# Side-chain changes in a nanobody against a putative nickel-responsive regulator

The target was a putative nickel-responsive regulator from *Methanococcoides burtonii*, possibly a single domain of it. Its binding site was a largely acidic surface formed by helices, loops and a strand.

Target sequence: MEQELMRIGVSLPDNLLNKFDSIIEGRGYSSRSEGIRDSIRTYINQYEWMSDIRGRRVGTITIIYDHTKRGLSNAVADIQHDYSDLIKSSVHIHLDHDNCLEVIIFDGEGELIKEMDERLMALKGVKYVKLNTAPPAEKI

Starting nanobody: QVQLVESGGGLVQPRGSLRLSCAASGFKFSKYVMSWYRQAPGKEREMVSTIGAYTGSTNYSDSVKGRFTISRDNAKNTVYLHMNSLKPEDTAVYYCNARSGRSNPWGQGTQVTVSS

In silico complex, binder last:
Amino acid sequence: MEQELMRIGVSLPDNLLNKFDSIIEGRGYSSRSEGIRDSIRTYINQYEWMSDIRGRRVGTITIIYDHTKRGLSNAVADIQHDYSDLIKSSVHIHLDHDNCLEVIIFDGEGELIKEMDERLMALKGVKYVKLNTAPPAEKI
Amino acid sequence: QVQLVESGGGLVQPRGSLRLSCAASGFKFSKYVMSWYRQAPGKEREMVSTIGAYTGSTNYSDSVKGRFTISRDNAKNTVYLHMNSLKPEDTAVYYCNARSGRSNPWGQGTQVTVSS
Repeated sequence: MEQELMRIGVSLPDNLLNKFDSIIEGRGYSSRSEGIRDSIRTYINQYEWMSDIRGRRVGTITIIYDHTKRGLSNAVADIQHDYSDLIKSSVHIHLDHDNCLEVIIFDGEGELIKEMDERLMALKGVKYVKLNTAPPAEKI
Repeated sequence: QVQLVESGGGLVQPRGSLRLSCAASGFKFSKYVMSWYRQAPGKEREMVSTIGAYTGSTNYSDSVKGRFTISRDNAKNTVYLHMNSLKPEDTAVYYCNARSGRSNPWGQGTQVTVSS
């Protein structure tokens, strides 16, 4: 409990911050800082749990992105091409005038799947990325 | 024919250094995660280090962090392990591994012996 605290400044879209504040108030957090610390802790724990994702994995990556952003659709396609040996199928759906949903179904080396997920997550204009992975059925 | 051939092993004194090489052929090297594993007598094979296919991101087991460095040269289809500050506990057969999920070949290994 007696760790040094660092102060940071962050810029957030108003709608994101308002929604975050509403959620943490309803869940009984005593401050925005407490909510942010928990959010950061959760992100770190999830990432570290996935850091040893070696071996064959099956699953999906779901992405939502604004296809009207210049070059973004091509960047998403280029990343998938790099990992085409892992991808079994993909579904592409136009959600609305601006947004696409893409579900990538994969079966392959978990460390390569993690690379693909991280590269997609890093693209500017990708609004949502969710990786769901499991070992193959014979290991369940 | 898929091959991974390790070289550079040998006998070295404590606190010494070695560089292992693993030459790859018969597959698209740049698409594979490359790894070094080791197996000491009577112990299970353990991961030493990995290097990513596209990101070049590296990972190390806790026992070698700060002492070993993995690198790859895609033009030469070769992965390296620079081992510094060697300890008797590093004595093992070191294996090269390439992973893509469907074809995960192993090399035959190279012996590293660190004697006092």

Residues are numbered sequentially along each chain, without an antibody numbering scheme. All structures and binding outcomes were computed, so each is a prediction rather than a measurement.

Initially, the binder's CDR1 reached target Asp85, Glu111 and Leu112, while CDR2 lay against Asp82, Tyr83, Glu111, Glu115 and Arg119. CDR3 met Asp107, Glu109 and Glu111, and the framework touched Arg54. Each mutant was made from, and compared with, the best design so far. All changes were in the binder.

## 1. p.Arg99Tyr and p.Gly101Arg

For the mutant carrying p.Arg99Tyr and p.Gly101Arg in CDR3, the predicted strength of binding shrank. Arg99 had formed salt bridges with target Glu109 and Glu111, while Gly101 had only grazed the surface. The mutant could not be placed reliably. Lost charge pairing or crowding at position 101 could have been responsible, and both changes were dropped.

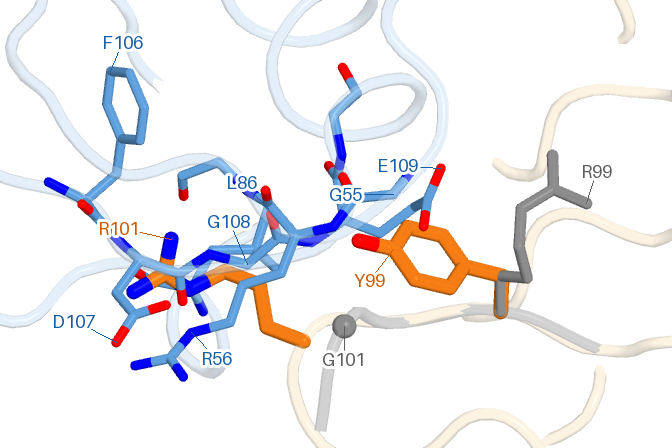
p.Arg99Tyr and p.Gly101Arg overlaid on the earlier pose near target Arg56, Asp107 and Glu109, with old side chains gray, new ones orange and target residues blue. The close-ups each come from a single predicted structure, whose polar contacts are dashed; a bond that most other predictions lack is treated as absent in the text.

## 2. p.Tyr54His

With p.Tyr54His in CDR2, the modelled complex stayed about as stable as before. Histidine kept the packing against target Asp82 and Tyr83, but exchanged tyrosine's hydrogen bond to the Asp82 backbone for one to Arg119. With contacts also gained and lost elsewhere, the effects perhaps cancelled. Tyr54 was retained.

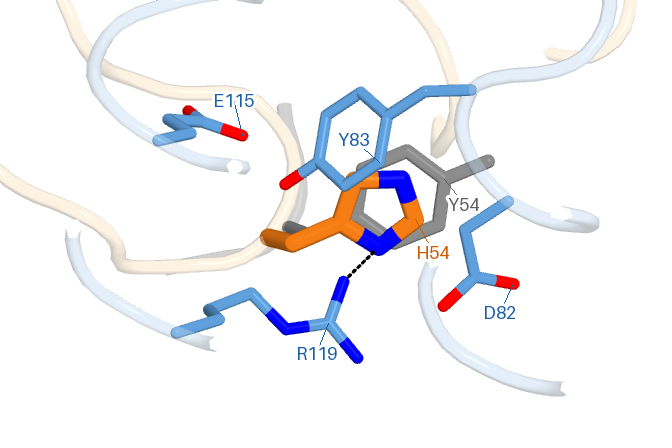
p.Tyr54His beside target Asp82, Tyr83, Glu115 and Arg119.

## 3. p.Val33Leu

Binding after p.Val33Leu in CDR1 was predicted to be stronger. Like valine, leucine rested against target Glu111 and Leu112, and its extra length probably filled the space better. Binder Thr50 and Asn59 gained hydrogen bonds to Glu111, while Lys31 traded its Asp85 salt bridge for a hydrogen bond to Ser84. This became the best design so far.

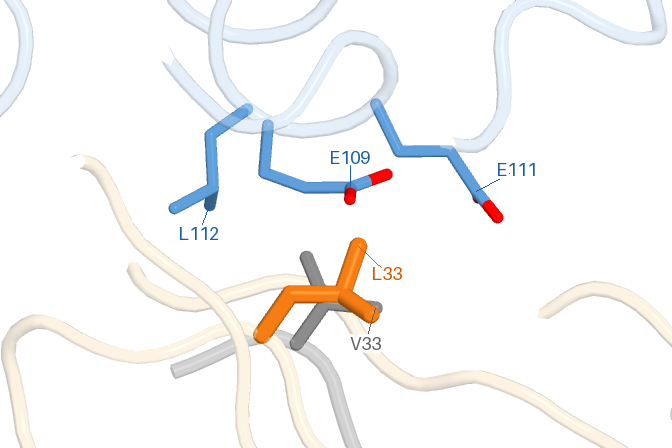
p.Val33Leu beside target Glu109, Glu111 and Leu112.

## 4. p.Ala53Leu and p.Tyr54Arg

The mutant combining p.Ala53Leu and p.Tyr54Arg in CDR2 lost much of its predicted affinity. Both original residues had hydrogen-bonded to target Glu115 through their backbones, and Tyr54 had leaned on Asp82, Tyr83 and Arg119. No dependable complex emerged. Leucine may have been too bulky, or arginine repelled by Arg119. Neither was kept.

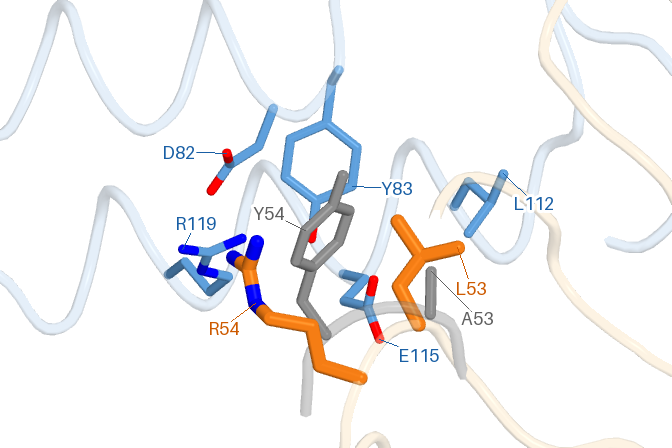
p.Ala53Leu and p.Tyr54Arg overlaid on the earlier pose near target Asp82, Tyr83, Glu115 and Arg119.

## 5. p.Lys31Phe and p.Gly101Tyr

The computed verdict on p.Lys31Phe in CDR1 with p.Gly101Tyr in CDR3 was greatly reduced binding. Phenylalanine could not reproduce the hydrogen bond from Lys31 to target Ser84, and tyrosine added bulk where glycine had skimmed Asp85, Leu86 and Asp107. The mutant's position was uncertain, and either change could have caused the loss. Both were discarded.

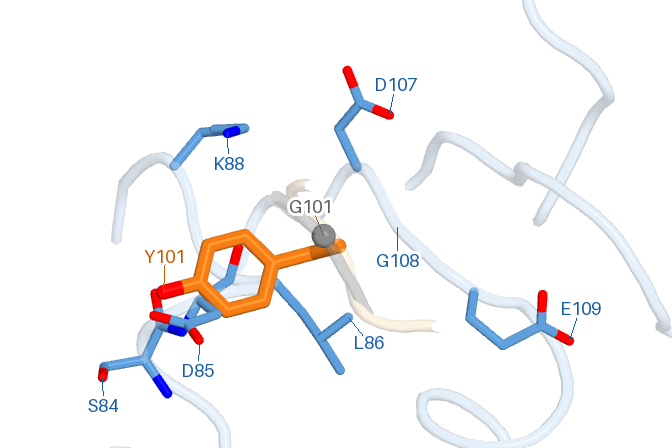
p.Gly101Tyr overlaid on the earlier pose near target Asp85, Leu86, Lys88 and Asp107.

## 6. p.Leu33Phe

For the p.Leu33Phe mutant, the predicted strength of binding shrank sharply. Leucine had fitted against target Glu111 and Leu112, whereas phenylalanine yielded no trustworthy arrangement. A rigid aromatic ring was probably too large for this space. Leu33 stayed.

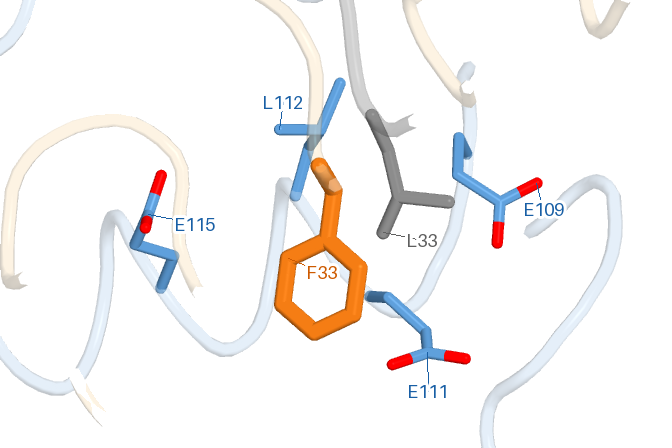
p.Leu33Phe beside target Glu109, Glu111, Leu112 and Glu115.

## 7. p.Gly52Val

Owing to p.Gly52Val in CDR2, the modelled complex strengthened greatly. Glycine had scarcely reached target Glu115, but valine packed against it, as binder Tyr54 now also did. Lys31 gained a hydrogen bond to the backbone of target His81. Valine plausibly filled a gap beside the nonpolar stem of the glutamate and steadied the loop. This became the best design so far.

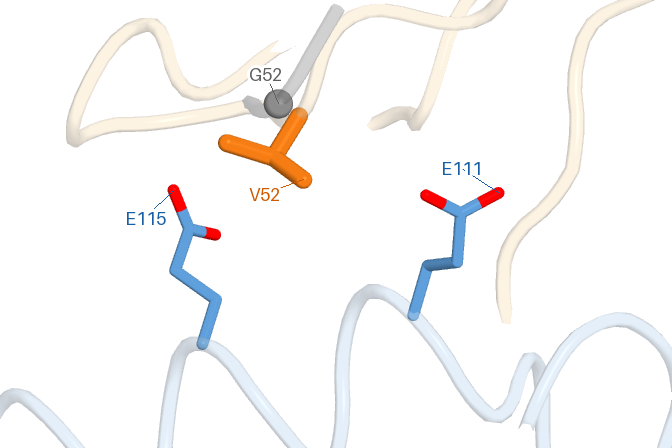
p.Gly52Val beside target Glu111 and Glu115.

## 8. p.Arg99Asn

Binding after p.Arg99Asn was predicted to be weaker. The shorter, neutral asparagine still touched target Glu109 but lost the salt bridge, and binder Ser100 lost its backbone hydrogen bond to that residue. New contacts from Lys31 and Ser100 to target Asp85 apparently did not compensate. Arg99 was retained.

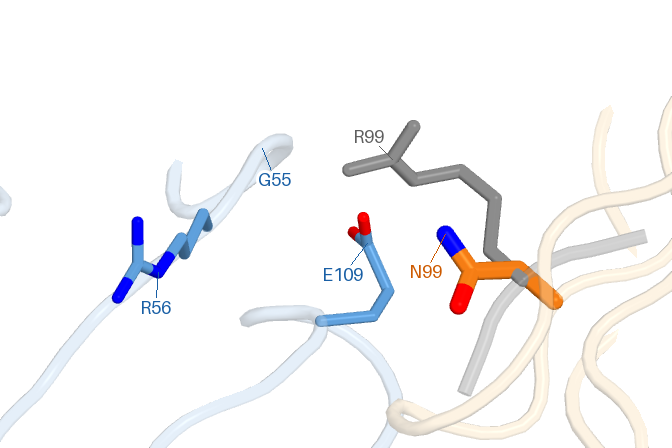
p.Arg99Asn beside target Gly55, Arg56 and Glu109.

## 9. p.Ala53Pro and p.Arg99Lys

The mutant with p.Ala53Pro and p.Arg99Lys gained predicted affinity. Proline gave up alanine's backbone hydrogen bond to target Glu115 but packed against Leu112 and Glu115, possibly stiffening CDR2. Lysine preserved the Glu109 salt bridge. Binder Lys31 and Ser100 shifted toward Asp85 much as with asparagine, but this time the positive charge at position 99 remained. Neither change could be credited alone, and both entered the best design so far.

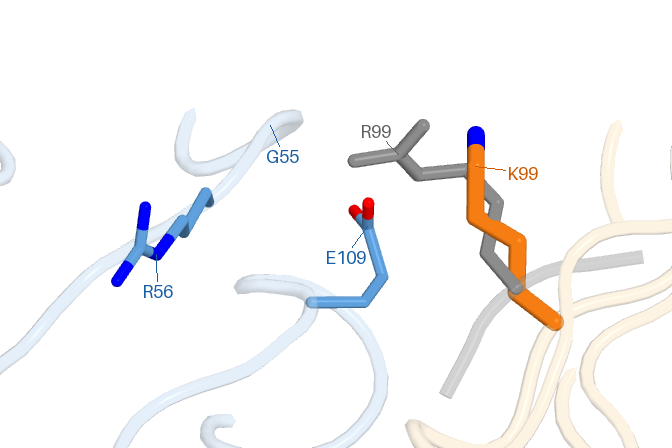
p.Arg99Lys beside target Gly55, Arg56 and Glu109.

## 10. p.Val52Asn and p.Tyr54Lys

The computed verdict on p.Val52Asn with p.Tyr54Lys was much reduced binding. Val52 had nestled against target Glu111 and Glu115, and the Tyr54 ring had spanned Asp82, Tyr83, Glu115 and Arg119. Their replacements gave no credible pose, suggesting that polarity and charge could not substitute for this packing, although their separate effects were unknown. Both were dropped.

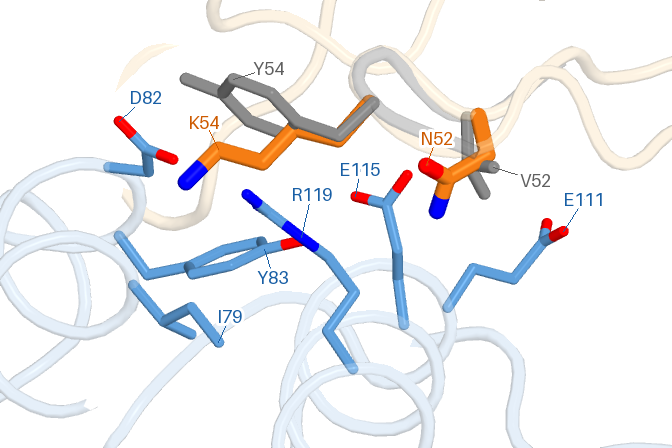
p.Val52Asn and p.Tyr54Lys overlaid on the earlier pose near target Asp82, Tyr83, Glu111 and Glu115.

## 11. p.Val52Leu and p.Ser100Arg

For the mutant carrying p.Val52Leu and p.Ser100Arg, the predicted strength of binding fell. Leucine kept valine's partners, target Glu111 and Glu115. In CDR3, arginine replaced serine's hydrogen bond to Asp85 with a salt bridge and bonded to the Asp82 backbone. However, binder Lys31 lost Ser84 and Asp85, Lys99 lost its Glu109 salt bridge, and Arg102 approached the like-charged target Lys88. Neither change was kept.

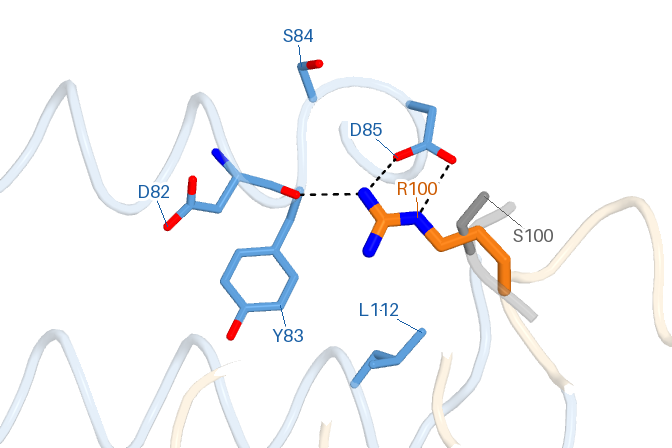
p.Ser100Arg beside target Asp82, Ser84 and Asp85.

## 12. p.Ser100Arg

Owing to p.Ser100Arg alone, the modelled complex weakened, so Leu52 was not needed to explain the preceding loss. Arginine again engaged target Asp82 and Asp85, and binder Lys31 again lost Ser84 and Asp85. The positive side chains seemed to compete for the same acidic patch. Ser100 stayed.

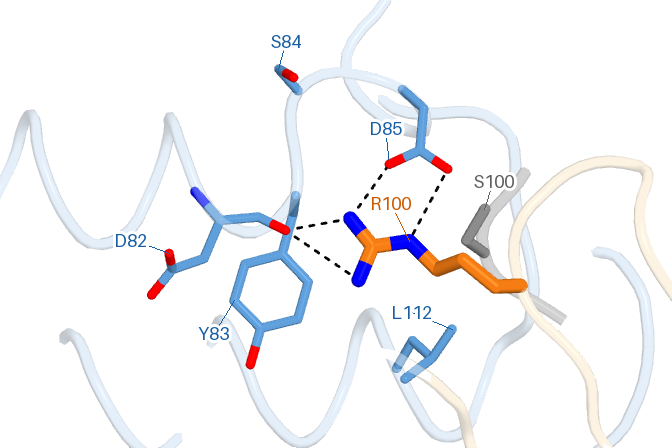
p.Ser100Arg beside target Asp82, Tyr83, Ser84 and Asp85.

## 13. p.Leu33Lys

Binding after p.Leu33Lys was predicted to be far weaker. Leucine had lain against target Glu109, Glu111 and Leu112, whereas the lysine mutant found no reliable placement. Despite the neighboring glutamates, this position appeared to need compact nonpolar packing, and burying a charge there was probably costly. Leu33 was retained.

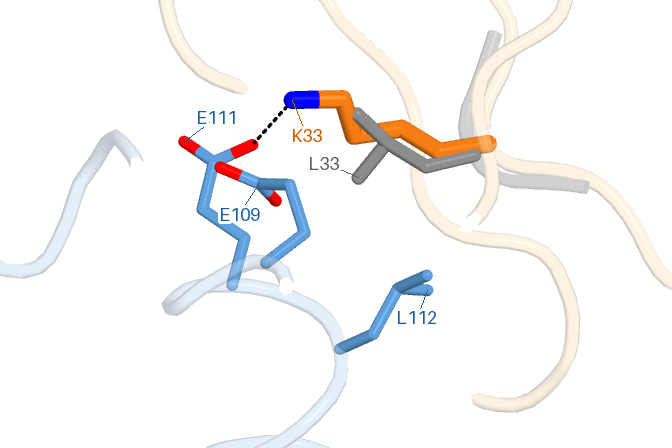
p.Leu33Lys beside target Glu109, Glu111 and Leu112.

## 14. p.Lys31Arg

The p.Lys31Arg mutant roughly kept its predicted affinity. Arginine preserved the hydrogen bond to target Ser84 and added one to the His81 backbone, but lost the Asp85 salt bridge. Binder Lys99 also lost its salt bridge with Glu109, and the contacts did not explain why these losses cost so little. Lys31 stayed.

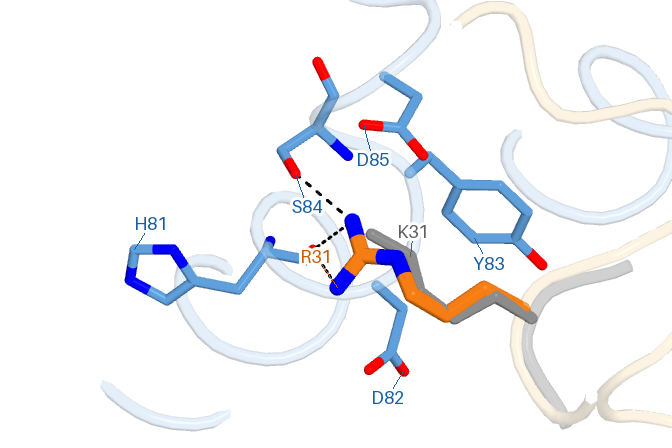
p.Lys31Arg beside target His81, Ser84 and Asp85.

## 15. p.Lys99Pro

The computed verdict on p.Lys99Pro was reduced binding. Lysine had packed and paired with target Glu109, whereas proline made no lasting contact. Binder Lys31 and Ser100 also lost their hydrogen bonds to Ser84 and Asp85, so proline may have distorted CDR3 as well as removing the charge. Lys99 was retained.

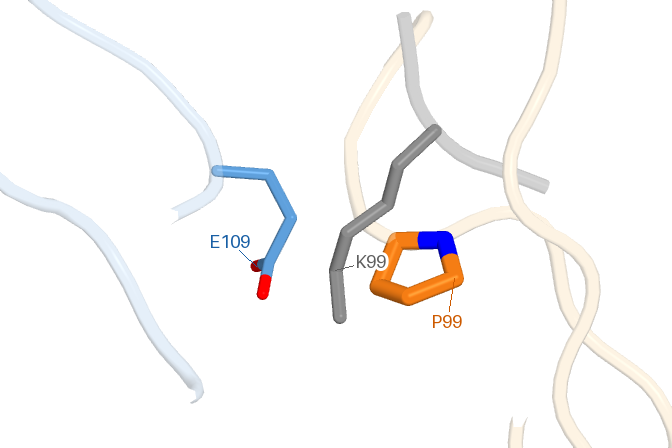
p.Lys99Pro beside target Glu109.

## The resulting design and the target's preferences

The best design overall carried p.Val33Leu, p.Gly52Val, p.Ala53Pro and p.Arg99Lys. It had a confidently modelled interface and was predicted to bind far better than the starting nanobody.

Final sequence: QVQLVESGGGLVQPRGSLRLSCAASGFKFSKYLMSWYRQAPGKEREMVSTIVPYTGSTNYSDSVKGRFTISRDNAKNTVYLHMNSLKPEDTAVYYCNAKSGRSNPWGQGTQVTVSS

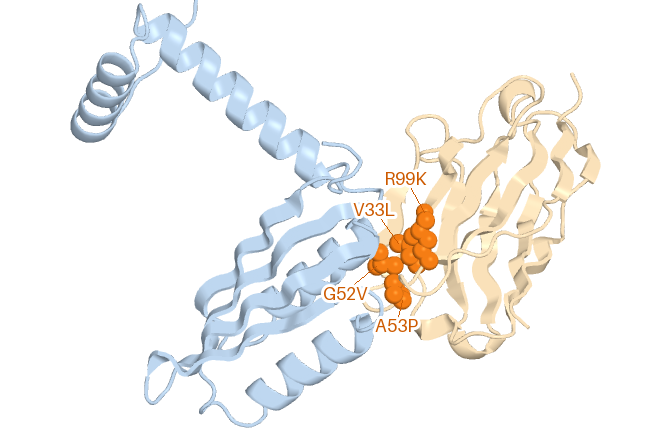
The whole final complex, with the target pale blue, the binder pale orange and side chains differing from the start as orange spheres.

The predictions favored modest nonpolar side chains against target Glu111, Leu112 and Glu115: leucine at binder position 33, valine at 52 and proline at 53, the last tested only alongside Lys99. Binder Thr50 and Thr55 added hydrogen bonds to those glutamates. At position 54, tyrosine or histidine supplied a ring against target Asp82 and Tyr83. Positive charge suited position 99, facing Glu109, and position 31, near Ser84 and Asp85, while a small serine at 100 left room to share Asp85.

The predictions disfavored phenylalanine or lysine at 33, asparagine or proline at 99, and arginine at 100. Bulky residues at 101, leucine at 53, asparagine at 52, phenylalanine at 31 and long basic residues at 54 fared poorly too, but were tested only in pairs. Although the site was acidic, the modelled gains came with closer packing rather than added positive charge.